Scientist: The target is a phage tail assembly chaperone (E, or 41 or 14) from Pseudomonadota, possibly a single domain of it: MSVEKLNSSKLQFPIKTAEGTVDTVELRKPGTGELRGVKLTDLLQMDVNAMFTVIPRISQPALTADDLAKLDPADFTDLAVRVTAFFVKRHQLEGRALTIEDAETS

The starting nanobody, numbered sequentially like the target, is: QVQLQESGGGLVQPGGSLRLSCIASGRISDDANMGWFRQVPGKERTFVSGIYLDSDGTYYVNSVKGRFTISRDRAKNTVYLQMNSLKPEDTAVYYCAALDPDVELIYWGQGTQVTVSS

How does it sit?

Colleague: All structures and outcomes here are computed, and none is measured. Binder residues E104, I106 and W108 pair backbone to backbone with the target's N-terminal strand at L6, E4 and S2. Binder F47, Y52 and L99 cover the target helix from T77 to V88, while CDR2 and nearby framework reach target residues 97 to 102. Each variant is compared with the template, the best design so far.

Scientist: Is swapping N to W at position 33, Y to Q at 59 and I to L at 106 favourable?

Colleague: Strongly unfavourable, by prediction. No reliable pose emerges. In the template, these positions respectively graze target T84, pack against target M46, and touch target L6 and R82. The blame cannot be divided.

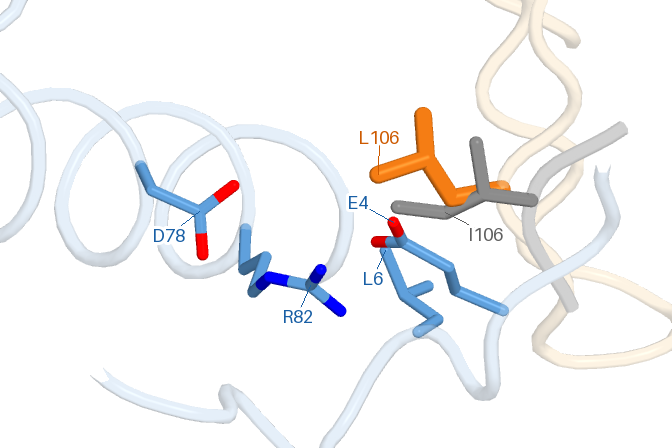
I to L at 106 near target E4, L6 and R82, with the old side chain gray, the new one orange and target residues blue. These views use one predicted model apiece and draw its polar contacts as dashes; some don't hold up in repeat predictions, and the text doesn't count them.

Scientist: Do D to H at 54, S to N at 55 and D to Y at 100 damage the interface?

Colleague: Yes, predicted binding suffers badly, and the pose becomes uncertain. Binder D54 had hydrogen-bonded to target R90's backbone, while the other two only brushed the target. No single cause stands out.

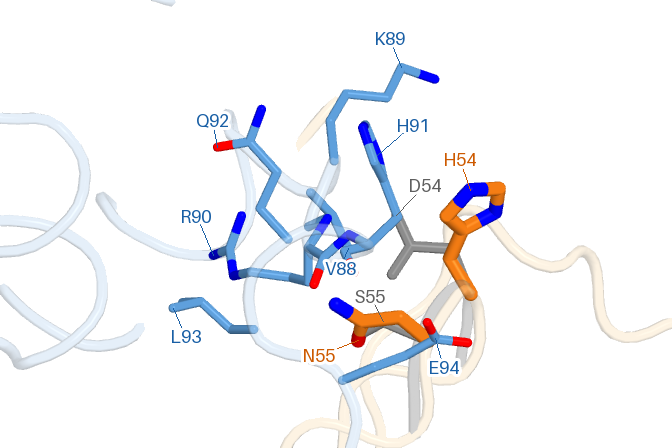
D to H at 54 and S to N at 55, laid onto the template's pose near target V88 to E94.

Scientist: Does the binder attach better with just I to L at 106?

Colleague: No, it is predicted to attach less well, with no dependable pose. Isoleucine branches next to the backbone and favours strands, so it may support the pairing with target E4 better than leucine.

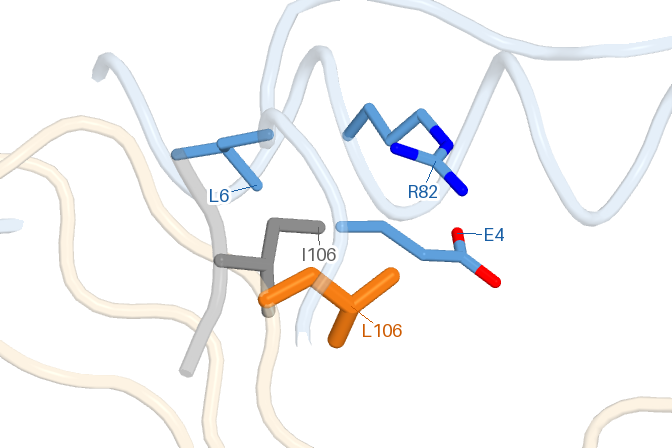
I to L at 106 beside target E4, L6 and R82.

Scientist: Is P to V at 101, in CDR3, favourable or unfavourable?

Colleague: Neither; the prediction looks neutral. Valine trades proline's contact with target A85 for L6 and F86, one hydrophobic contact surface for another. The template stays.

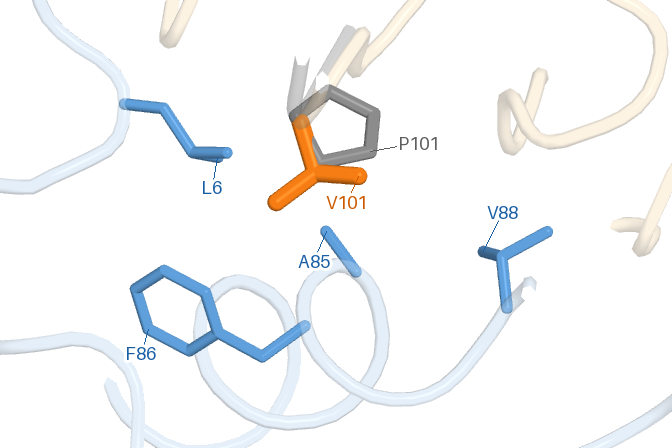
P to V at 101 among target L6, A85, F86 and V88.

Scientist: Does D to Y at 31, in CDR1, harm the interface?

Colleague: No, it likely benefits binding. Aspartate hardly reached target V88 and K89, whereas tyrosine packs against K89 and Q92, plausibly because a ring can lie along their long side chains. Binder D102 also gains a salt bridge to K89. This becomes the template.

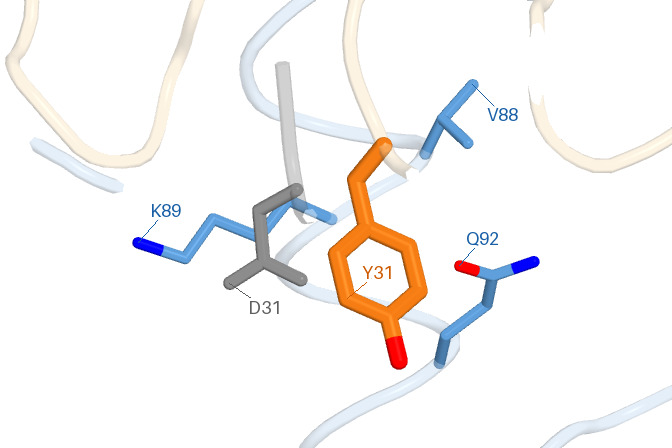
D to Y at 31 beside target V88, K89 and Q92.

Scientist: Is attachment better after Y to D at 31, N to A at 33 and Y to F at 52?

Colleague: No, it is modelled as weaker. Binder D31 forms a salt bridge with target K89 but misses Q92. Alanine loses asparagine's hydrogen bond to target T84, and phenylalanine lacks the hydroxyl for bonding to target L44's backbone. Any of these could matter.

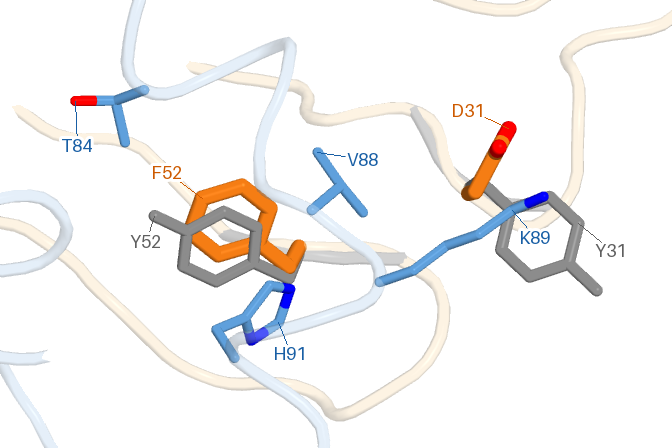
Y to F at 52 and Y to D at 31 near target T84, V88 and K89, with the old binder laid onto the new pose.

Scientist: How do Y to P at 31, Y to H at 52 and Y to W at 59 fare?

Colleague: Unfavourably, in the prediction. The pose shifts, proline makes no lasting contact, and histidine lets go of target L44. Tryptophan takes over that hydrogen bond and packs widely, apparently without compensating.

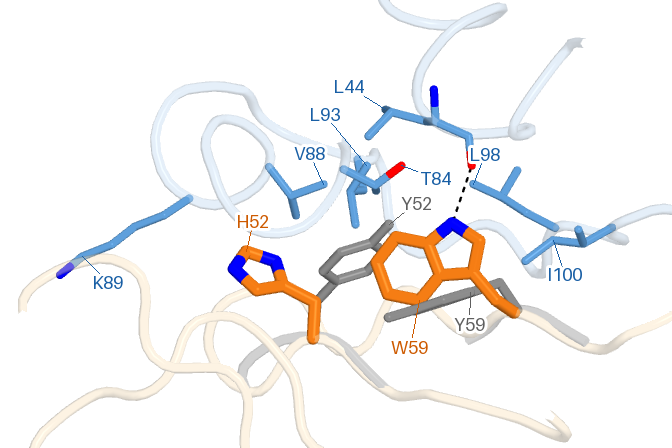
Y to W at 59 and Y to H at 52 near target L44, T84, V88 and L93, with the old binder laid onto the new pose.

Scientist: Does P to V at 101 damage the present template?

Colleague: Yes, binding likely suffers greatly. Valine again reaches target L6 and F86, but binder N33 and Y52 lose their hydrogen bonds to the target. Perhaps proline's rigidity helps seat this template. A swap that is neutral in one background can be costly in another.

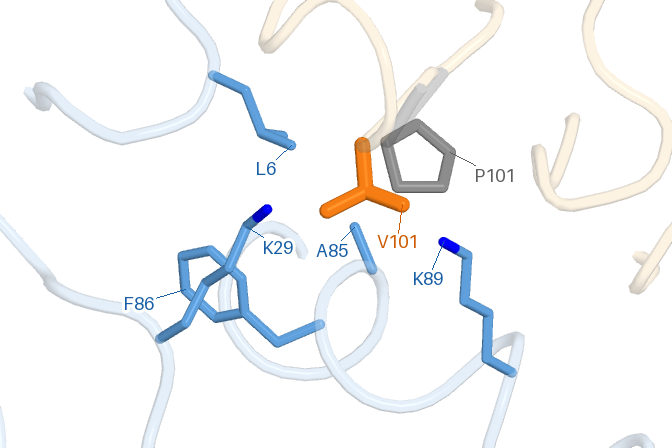
P to V at 101 near target L6, A85, F86 and K89.

Scientist: Does it attach better with E to R at 104, L to M at 105 and I to T at 106?

Colleague: No, far less well by prediction, and it finds no convincing placement. This stretch had paired with the target's strand and packed on its V3, L6 and R82. Reversing a charge and shrinking a hydrophobic side chain may unsettle it.

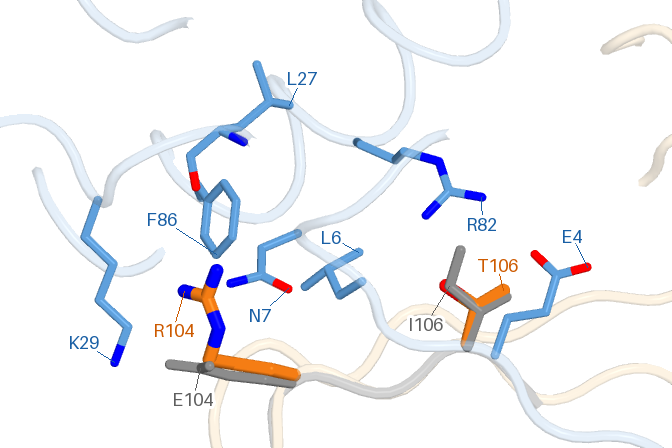
I to T at 106 and E to R at 104, laid onto the template's pose near target E4, L6, K29 and R82.

Scientist: Is Y to V at 52 favourable?

Colleague: It is computed to be very unfavourable. Valine touches target V88 and Q92 but seems too short for L44 and T84. Binder N33 also loses its bond to T84.

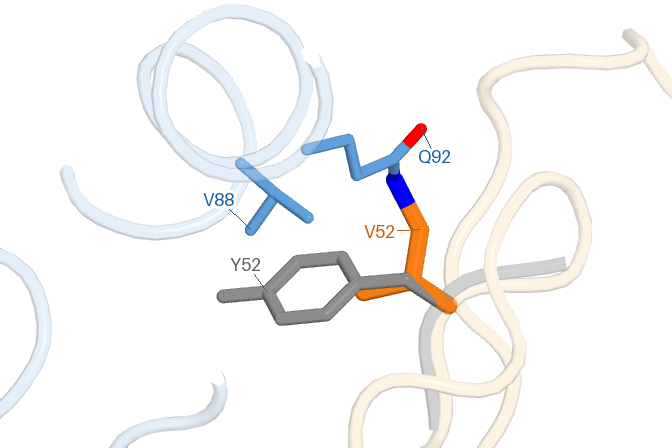
Y to V at 52 near target V88 and Q92, with the old binder laid onto the new pose.

Scientist: Does Y to L at 52 hurt the interface?

Colleague: Yes, binding likely suffers. Leucine keeps target L44 and V88, which may explain the smaller penalty than valine's, but gives up the hydrogen bond and the T84 contact.

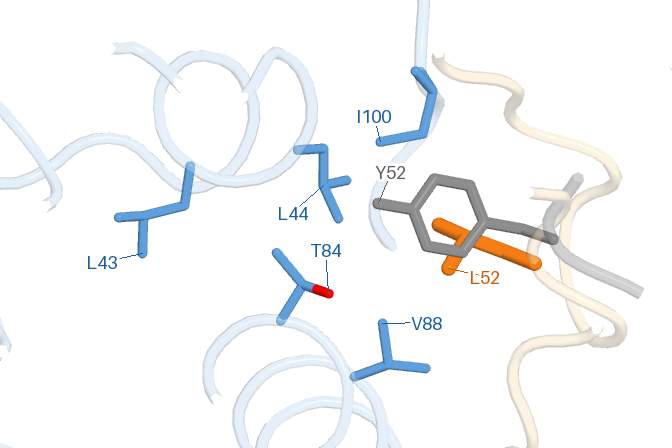
Y to L at 52 among target L44, T84 and V88.

Scientist: Is attachment better with Y to D at 31, Y to I at 52 and E to D at 104?

Colleague: No, it is predicted to be much poorer. The pose moves, binder D31 misses target Q92, and I52 retains only target V88. Binder D104 keeps its backbone bond to target L6, so the losses along the helix are the likelier cause.

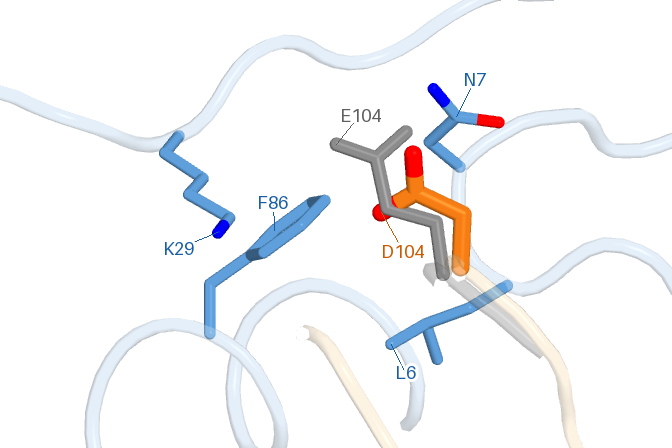
E to D at 104 near target L6, N7, K29 and F86, with the old binder laid onto the new pose.

Scientist: Is D to N at 102 favourable or unfavourable?

Colleague: Unfavourable, as modelled. Asparagine is similar in size but uncharged, and the salt bridge to target K89 disappears. That suggests the charge matters.

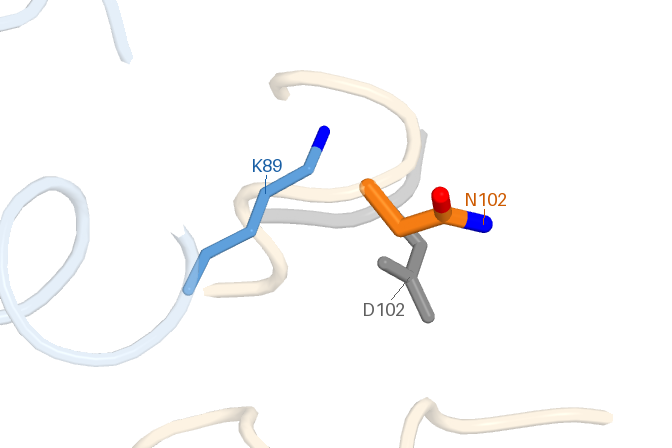
D to N at 102 beside target K89.

Scientist: Do N to I at 33, Y to L at 52 and D to I at 54 damage the interface?

Colleague: No, they likely benefit binding, and this is the new template. Binder I33 replaces a hydrogen bond with packing on target T84 and A85, L52 rests on target V88, and I54 only skims target Q92. Binder Y59 now bonds to target L44's backbone. Leucine at 52 was unfavourable alone, so its companions presumably compensate, though neither is isolated.

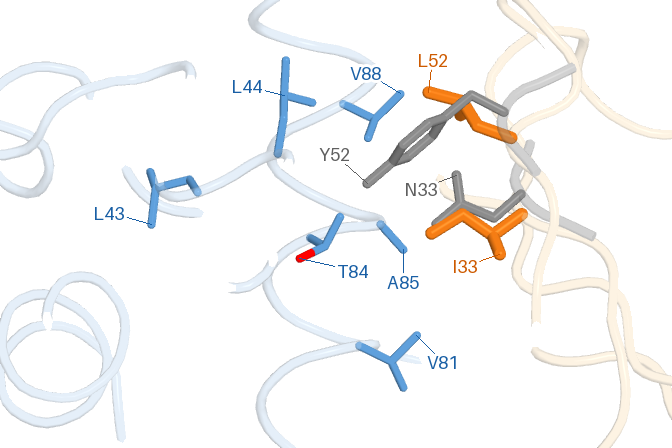
N to I at 33 and Y to L at 52 near target L44, T84, A85 and V88.

Scientist: Does it attach better after Y to I at 59, D to E at 102 and L to I at 105?

Colleague: Yes, it is predicted to attach better, and all three carry forward. Binder I59 keeps only target M46, while binder L52 regains target L44. Binder E102 preserves the K89 salt bridge, and I105 packs on target V3. The hydrophobic fit may be snugger, but the credit is shared.

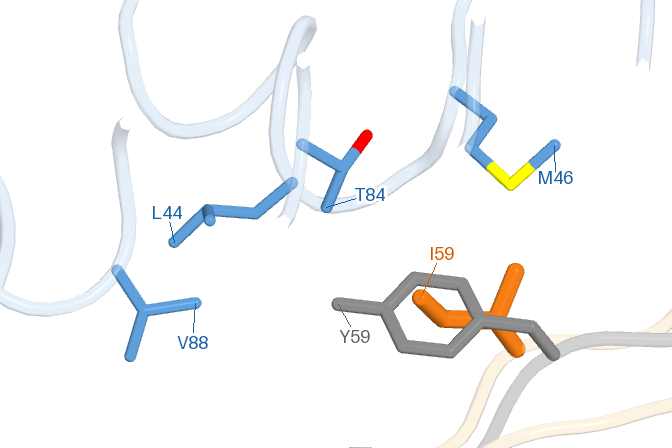
Y to I at 59 near target L44, M46, T84 and V88.

Scientist: Is D to E at 100 favourable?

Colleague: The prediction is unfavourable. Either residue only brushes target L6, yet binder P101 loses target A85 and F86, and binder L52 loses target L44. The effect may be indirect, through loop shape.

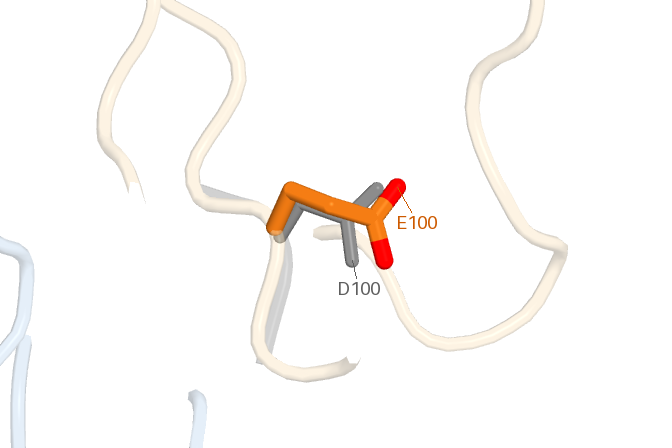
D to E at 100, with no target residue close enough to draw.

Scientist: Do I to M at 33, E to I at 104 and I to M at 106 harm the interface?

Colleague: Yes, binding likely suffers severely. The pose shifts, both backbone bonds to target E4 and L6 vanish, and binder M33 keeps only target V88. Losing the strand pairing is a plausible cause.

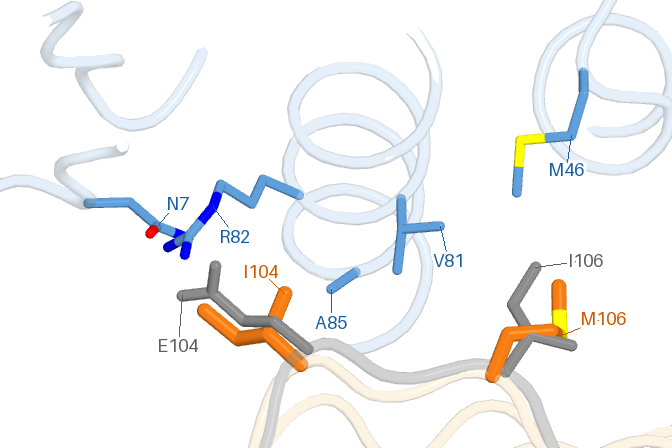
E to I at 104 and I to M at 106 near target N7, V81 and R82, with the old binder laid onto the new pose.

Scientist: Which design is best overall?

Colleague: The one carrying Y31, I33, L52, I54, I59, E102 and I105. Its predicted binding is far better than the start's, with moderate confidence in the interface: QVQLQESGGGLVQPGGSLRLSCIASGRISDYAIMGWFRQVPGKERTFVSGILLISDGTIYVNSVKGRFTISRDRAKNTVYLQMNSLKPEDTAVYYCAALDPEVEIIYWGQGTQVTVSS

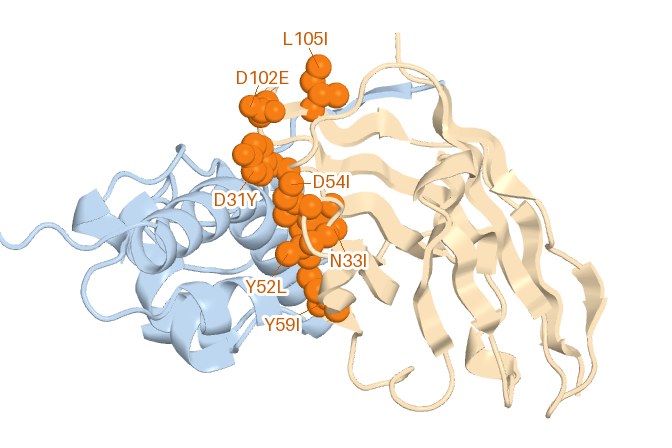
The final complex, with the target pale blue, the binder pale orange and the changed side chains as orange spheres.

Scientist: So what does this target want from a binder?

Colleague: The predictions favour backbone pairing with target S2, E4 and L6, through binder W108, I106 and E104. They favour hydrophobic side chains at binder 33, 47, 52, 59 and 99, covering target L44, M46 and the helix face of V81, T84, A85 and V88. Target K89 suits a tyrosine at binder 31 and an acidic residue at 102.

They argue against replacing binder I106 or P101, lengthening D100, neutralising 102, or shrinking Y52 without accompanying changes nearby.